Biochemist: The target is a peptidyl-prolyl cis-trans isomerase from Mucoromycotina.

Target sequence: MARKVFFEIKIGDIASYKDELKRYNGAKTWVKQWHSTYGFASDDLDQLGAEDKETLNDILSNEPTATSEKWIVDAPTPLAGGQIVIELHDKECPKTCENFVQLCVGGKIGKSSKKPLHYKDTHMFRLVNDFMVQGGDVTRGDGSGGDSIYNGKFNDEKPGLSKKFTETGLVAMANSGKNSNTSQFFITLSDKHAQFDKINGKYVIFGQVIRGFDVLTAINQVSQVKEQPQSTITITNCGEIEI

Starting minibinder: QLRPGSPEKRAVLERFVAVKARRNARNEDEDEDEDEEAEEEDQAEEDALYAQLLDEDGRPLFSIGEYFRLLEQQ

The predicted pose of the binder on its target:
Amino acid sequence: MARKVFFEIKIGDIASYKDELKRYNGAKTWVKQWHSTYGFASDDLDQLGAEDKETLNDILSNEPTATSEKWIVDAPTPLAGGQIVIELHDKECPKTCENFVQLCVGGKIGKSSKKPLHYKDTHMFRLVNDFMVQGGDVTRGDGSGGDSIYNGKFNDEKPGLSKKFTETGLVAMANSGKNSNTSQFFITLSDKHAQFDKINGKYVIFGQVIRGFDVLTAINQVSQVKEQPQSTITITNCGEIEI
Amino acid sequence: QLRPGSPEKRAVLERFVAVKARRNARNEDEDEDEDEEAEEEDQAEEDALYAQLLDEDGRPLFSIGEYFRLLEQQ
């Protein structure tokens, strides 16, 4: 039975979005309390039209709490992203898949790195549009680190090494040479790319995306400079899917 | 301390990459206690070199593409 894992992905500045949402919720709570006093069409700020919001802004400009907390009357736009579900090739790559599942579930500490072995709150730090997106550096976050449940590197599993890169959504271990798998991985963003011929035989393919191709499309639209994404791509949650 | 693009930064980056290549080549026939101690010493050396490759804000002085190209040359 092939195991499945999920990633929840957000693209953008999560801290700024949370701040804006807090400032919006301040105004929203105030409107719920005072809407009838000022004759607004609704007690729900989400439902107010532009005219009521203009009036609300004028009123809030004289409210000390609204001014000091910098309330806003327009809801911030939710960050792009969503869920990716990956089906694992457990029969072909049992050691690689076990490591990946445990890094999705979390709870272990790397023996040599002393870092949590968990993909949650890590970034996809390397992007080559129409080729792949790479992440899973659980120790440094920038591509220079990584660790595993086996305390460092572990060997390539030949069945996964023998697979070819042929489509969008293949999941493979990143490495720094033969038998150097740790935690870094990449996901292909294209069905066809000139680089696939050059990387065949060098990386263990151990899974494939089965849901969330719209999220991969969104990731592929992020701009990058020198392979660094210009919008942060964060795994905000991850785990195993048991049904 | 180190300037982006300088020969000094490049030398430290090359040493950092060389340490990673050495760690990849380690013989797995060593016993567990020796492997663990050697791994901890290698981690400490790697961390020390990495610290020299950070700017004042803690950001790498190298690009991800630059790093992986050097790694491929090992």

Structural biologist: The structures, and every judgment of whether a change helps binding, are computed rather than measured.

Biochemist: What would you expect from changing the binder's arginine 23 to glutamine and glycine 65 to alanine?

Structural biologist: Stronger predicted binding. Position 23, in helix 1, only grazes target Lys153 either way. In helix 3, Gly65 hardly reaches target Lys226 and Glu227, whereas Ala65 packs against both and forms a backbone-to-backbone hydrogen bond with Lys226. Alanine may steady the helix, though neither change is tested alone. This becomes the parent sequence.

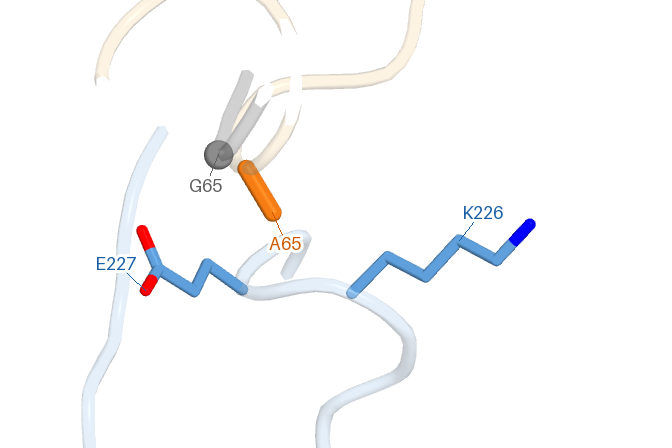
Glycine 65 to alanine beside target Lys226 and Glu227, with the old side chain gray, the new orange and target residues blue. Dashes in these pictures mark polar contacts in a single prediction; a bond that most other predictions lack is treated as absent in the text.

Biochemist: Would glutamine 23 to valine, alanine 65 to leucine and tyrosine 67 to phenylalanine improve on that?

Structural biologist: No, it's a lateral move in the predictions, so the parent stays. Val23 merely brushes target Lys178. Leu65 keeps alanine's contacts, and Phe67, in helix 3, rests on target Gly143 and Ser144 as tyrosine does. The hydroxyl at 67 looks dispensable.

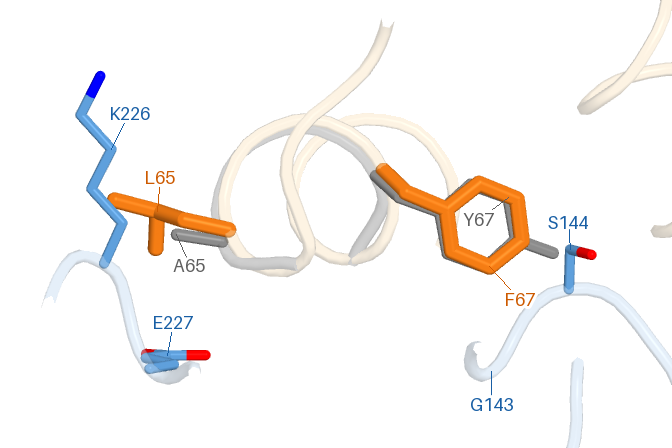
Alanine 65 to leucine and tyrosine 67 to phenylalanine, with target Gly143, Ser144, Lys226 and Glu227.

Biochemist: Do asparagine 24 to alanine, tyrosine 50 to lysine and serine 63 to asparagine reduce affinity?

Structural biologist: Yes, predicted affinity falls sharply, and the variant has no reliable placement. In the parent, Asn24 in helix 1 hydrogen-bonds to target Lys153 and Ser176, and loop residue Ser63 touches target Lys226. Tyr50, in helix 2, lies against target Arg140 and Asp142 and hydrogen-bonds to the latter. Lysine there might repel Arg140, but I can't apportion blame.

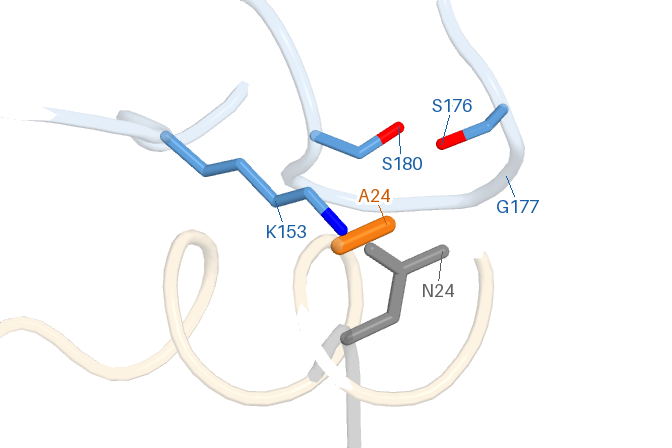
Asparagine 24 to alanine, overlaid on the parent near target Lys153, Ser176, Gly177 and Ser180.

Biochemist: Do phenylalanine 16 to leucine and tyrosine 67 to histidine raise, lower or preserve binding?

Structural biologist: They lower predicted binding greatly, leaving no convincing bound arrangement. The parent's Phe16, in helix 1, covers target Arg140 and Ser144, while Tyr67 covers target Gly143 and Ser144. Broad rings plausibly suit this stretch of loop better than smaller replacements, although either change could be responsible.

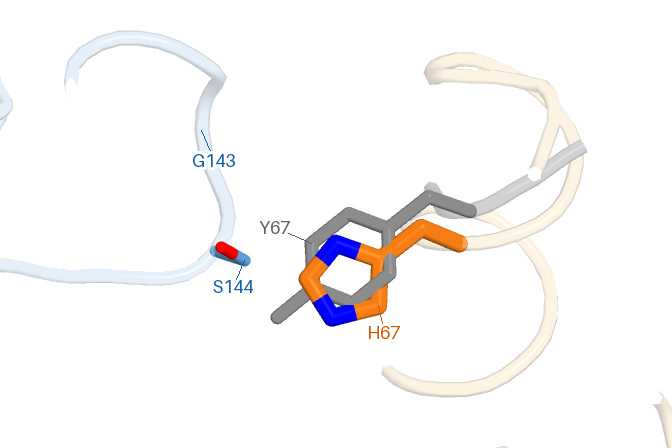
Tyrosine 67 to histidine beside target Gly143 and Ser144.

Biochemist: What would you expect from isoleucine 64 to proline?

Structural biologist: Stronger binding, by the prediction. Both residues pack against target Arg126, Glu227 and Gln228. Elsewhere, binder Phe62 gains contact with target Asp142, and binder Phe68 loses target Gln134. Position 64 opens helix 3, where proline fits well, so it may fix the backbone in a useful shape. The change joins the parent sequence.

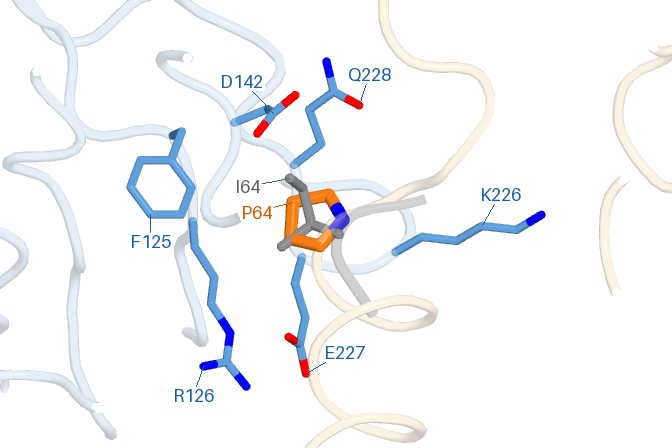
Isoleucine 64 to proline, with target residues including Arg126, Glu227 and Gln228.

Biochemist: Would glutamate 28 to isoleucine with glutamate 46 to tyrosine be an improvement?

Structural biologist: No, they score as about even, and we keep the parent. In helix 1, Ile28 gives up glutamate's contact with target Lys178. In helix 2, Tyr46 loses the salt bridge to target Arg140 but still packs there and hydrogen-bonds to the target's Ser144 backbone. Neighboring contacts shift too, so gains and losses may cancel.

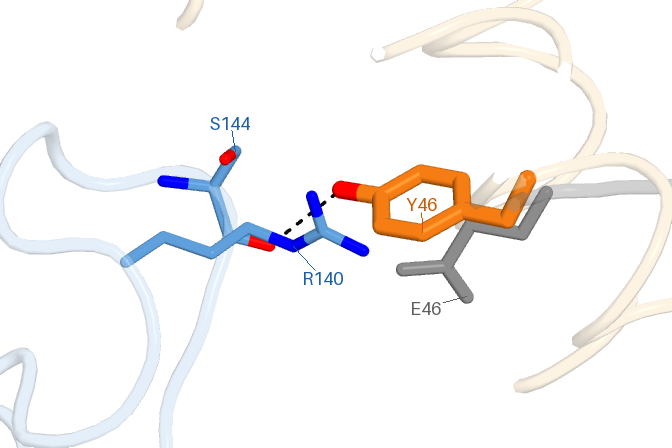
Glutamate 46 to tyrosine beside target Arg140 and Ser144.

Biochemist: Does tyrosine 50 to phenylalanine reduce affinity?

Structural biologist: Yes, the predicted drop is large. The binder docks differently, with Phe50 against target Pro94, Lys95 and Tyr150 instead of Arg140 and Asp142. Only a hydroxyl is removed, so I infer that its hydrogen bond to Asp142 helps hold the binder at this site.

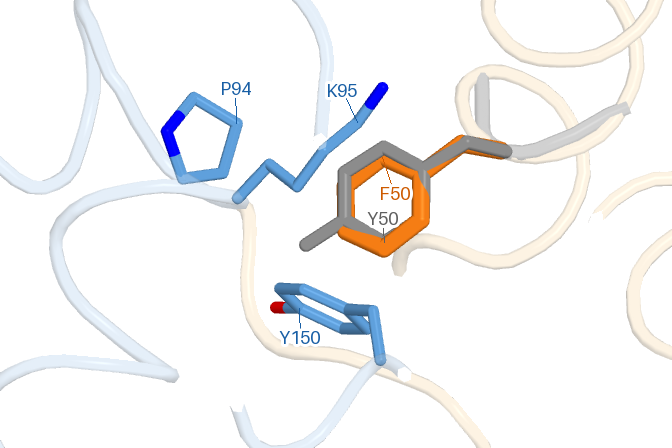
Tyrosine 50 to phenylalanine in overlaid binders, with target Pro94, Lys95 and Tyr150.

Biochemist: Does proline 60 to asparagine raise, lower or preserve binding?

Structural biologist: It preserves predicted binding, and the parent stands. In the binder's loop before helix 3, Pro60 leans on target Asp142, while Asn60 hydrogen-bonds to it. One kind of contact apparently substitutes for the other.

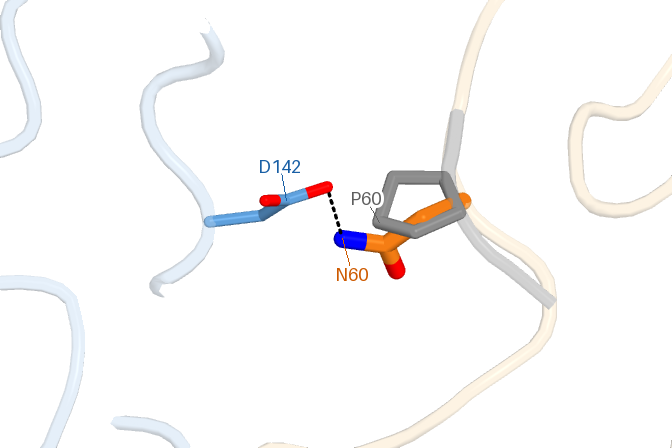
Proline 60 to asparagine beside target Asp142.

Biochemist: What would you expect from tyrosine 50 to phenylalanine together with phenylalanine 62 to arginine?

Structural biologist: Much weaker predicted binding, with no dependable docking. Both parent residues touch target Asp142. Arginine at loop position 62 could in principle pair with that aspartate, but it brings no rescue. Since Phe50 is already so damaging alone, this says little about Arg62 itself.

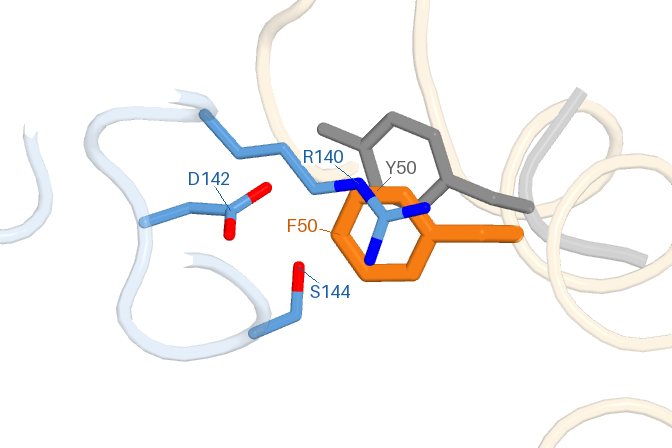
Tyrosine 50 to phenylalanine, overlaid on the parent near target Arg140, Asp142 and Ser144.

Biochemist: Would asparagine 27 to aspartate improve our binder?

Structural biologist: No, the prediction is about level, so it isn't kept. Asn27, in helix 1, only skims target Lys153 and Asn179, and Asp27 makes no lasting contact. A nearby lysine doesn't guarantee a salt bridge.

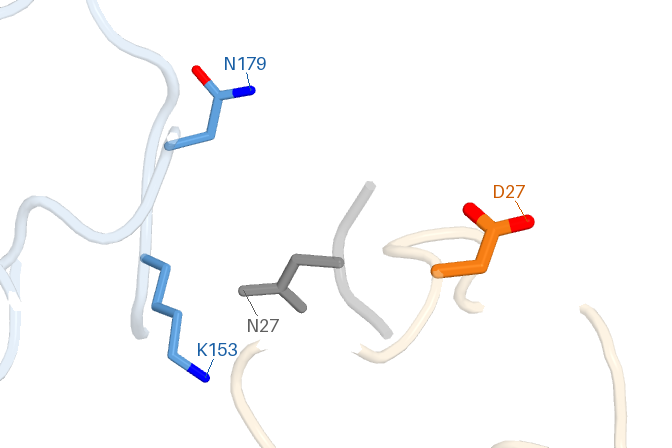
Asparagine 27 to aspartate near target Lys153 and Asn179.

Biochemist: Does tyrosine 67 to aspartate reduce affinity?

Structural biologist: Yes, severely in the prediction, and no credible complex emerges. A short, charged side chain replaces the ring lying over target Gly143 and Ser144. Phenylalanine is tolerated here and the histidine-containing variant is not, which suggests a need for a large, mostly nonpolar face.

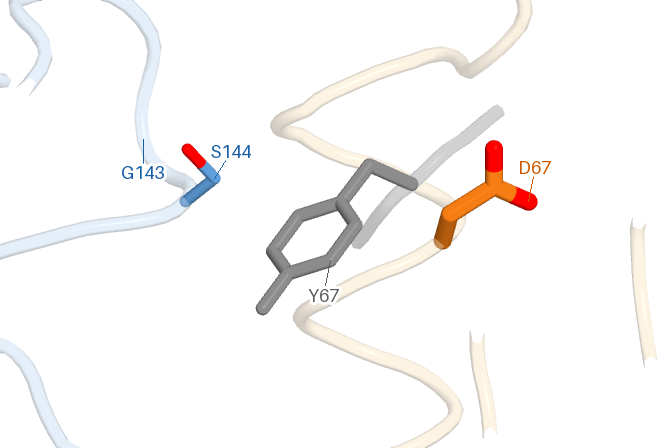
Tyrosine 67 to aspartate beside target Gly143 and Ser144.

Biochemist: Do asparagine 24 to serine, glutamate 46 to glutamine and proline 60 to tyrosine raise, lower or preserve binding?

Structural biologist: They lower predicted binding. Asn24 sits only loosely against the target in this parent, and Ser24 keeps faint contact with target Lys153 and Ser176 while losing Gly177 and Ser180. Gln46 trades the salt bridge with target Arg140 for a hydrogen bond, and Tyr60 still packs on target Asp142. Lost charge may contribute, but the Tyr46 variant copes without it, so the cause is unresolved.

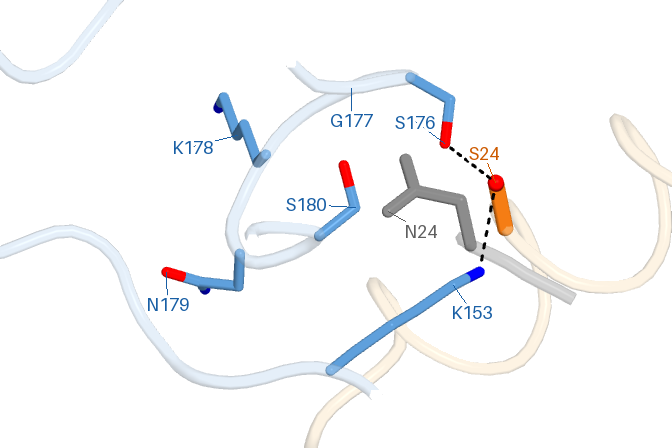
Asparagine 24 to serine near target Lys153, Ser176, Gly177 and Ser180.

Biochemist: What would you expect from lysine 20 to serine?

Structural biologist: Roughly unchanged predicted binding, so the parent remains. Lys20, in helix 1, packs on target Ser144 and hydrogen-bonds to its backbone, but also brings a positive charge close to target Arg140. Serine gives up the contacts and the repulsion together, which may balance out.

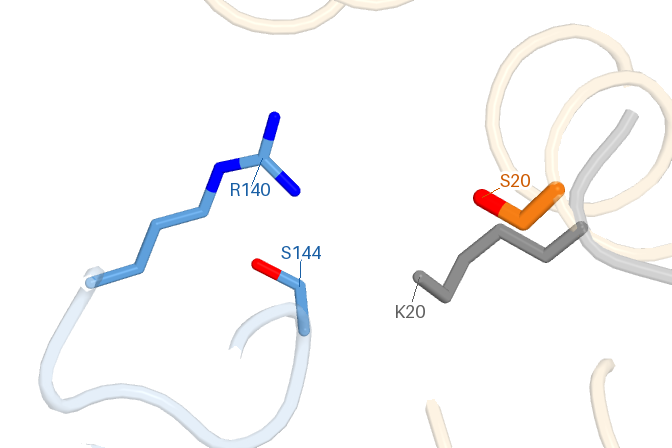
Lysine 20 to serine near target Arg140 and Ser144.

Biochemist: Would glutamate 28 to glutamine with alanine 65 to proline improve on the parent sequence?

Structural biologist: No, that's a large predicted setback. Gln28 still touches target Lys178. Pro65 keeps target Glu227 but loses both the packing and the backbone hydrogen bond with target Lys226, and binder Ser63 and Pro64 shed contacts too. Proline lacks the backbone NH that alanine and leucine offer, making it the likelier culprit, though it isn't tested alone.

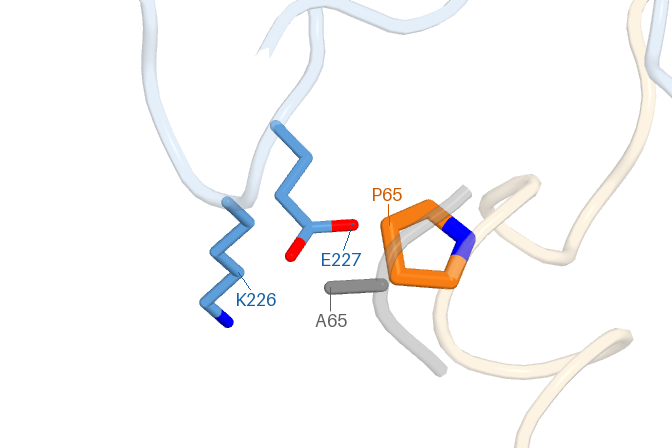
Alanine 65 to proline beside target Lys226 and Glu227.

Biochemist: Do proline 4 to alanine, glutamate 56 to proline and aspartate 57 to asparagine reduce affinity?

Structural biologist: No, they raise predicted affinity, and all three enter the parent sequence. They lie in binder loops, with no sustained target contact before or after. Binder Glu46 stops packing on target Arg140 but keeps its salt bridge. The contacts don't explain the gain; altered loop stiffness or charge is only a guess.

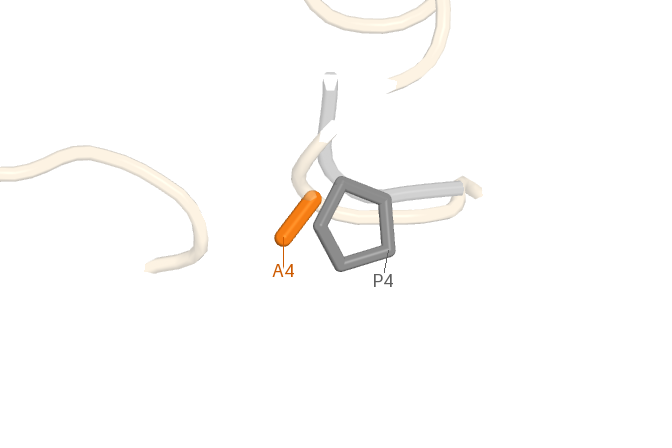
Proline 4 to alanine, with no target residue close enough to draw.

Biochemist: Do glutamate 46 to aspartate and proline 64 to aspartate raise, lower or preserve binding?

Structural biologist: They lower predicted binding heavily, and the binder shifts to another placement. Asp46 leaves target Arg140 to pair with Lys95 and hydrogen-bond to Asn155. Asp64 abandons target Arg126, Glu227 and Gln228 for a salt bridge with Lys108. Shorter reach at 46 or a charge near Glu227 could be responsible, but this round can't separate them.

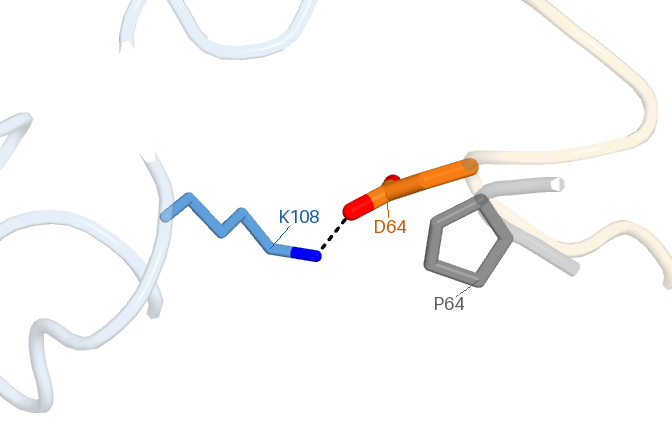
Proline 64 to aspartate in overlaid binders, with target Lys108.

Biochemist: Which design comes out best overall?

Structural biologist: The one carrying Ala4, Gln23, Pro56, Asn57, Pro64 and Ala65. Its predicted binding is far better than the starting design's, and its interface is modelled with confidence.

Final sequence: QLRAGSPEKRAVLERFVAVKARQNARNEDEDEDEDEEAEEEDQAEEDALYAQLLDPNGRPLFSPAEYFRLLEQQ

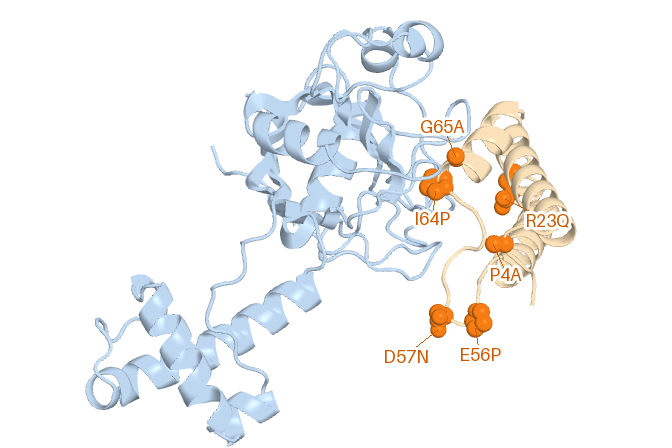
The final complex, with the target pale blue, the binder pale orange and side chains that differ from the start as orange spheres.

Biochemist: So what does this target want from a binder?

Structural biologist: The predictions favor aromatic cover over the target loop from Arg140 to Ser144. Binder position 50 needs tyrosine, whose hydroxyl reaches Asp142, and 67 needs a large ring, tyrosine or apparently phenylalanine. Binder Phe16 and Phe68 add packing there, and Glu46 and Asp47 pair with target Arg140, though their individual importance is unsettled.

At the start of helix 3, the predictions favor proline at 64, against target Arg126, Glu227 and Gln228. Position 65 suits alanine, or a residue such as leucine that keeps the backbone hydrogen bond to target Lys226. Binder positions 20, 27 and 60 accept the polar replacements tried, without benefit.

Avoid phenylalanine at 50 and aspartate at 67, each heavily penalized alone. Be wary of proline at 65, aspartate at 46 or 64, and smaller side chains at 16 or 24, although those appear only in combinations predicted to weaken binding.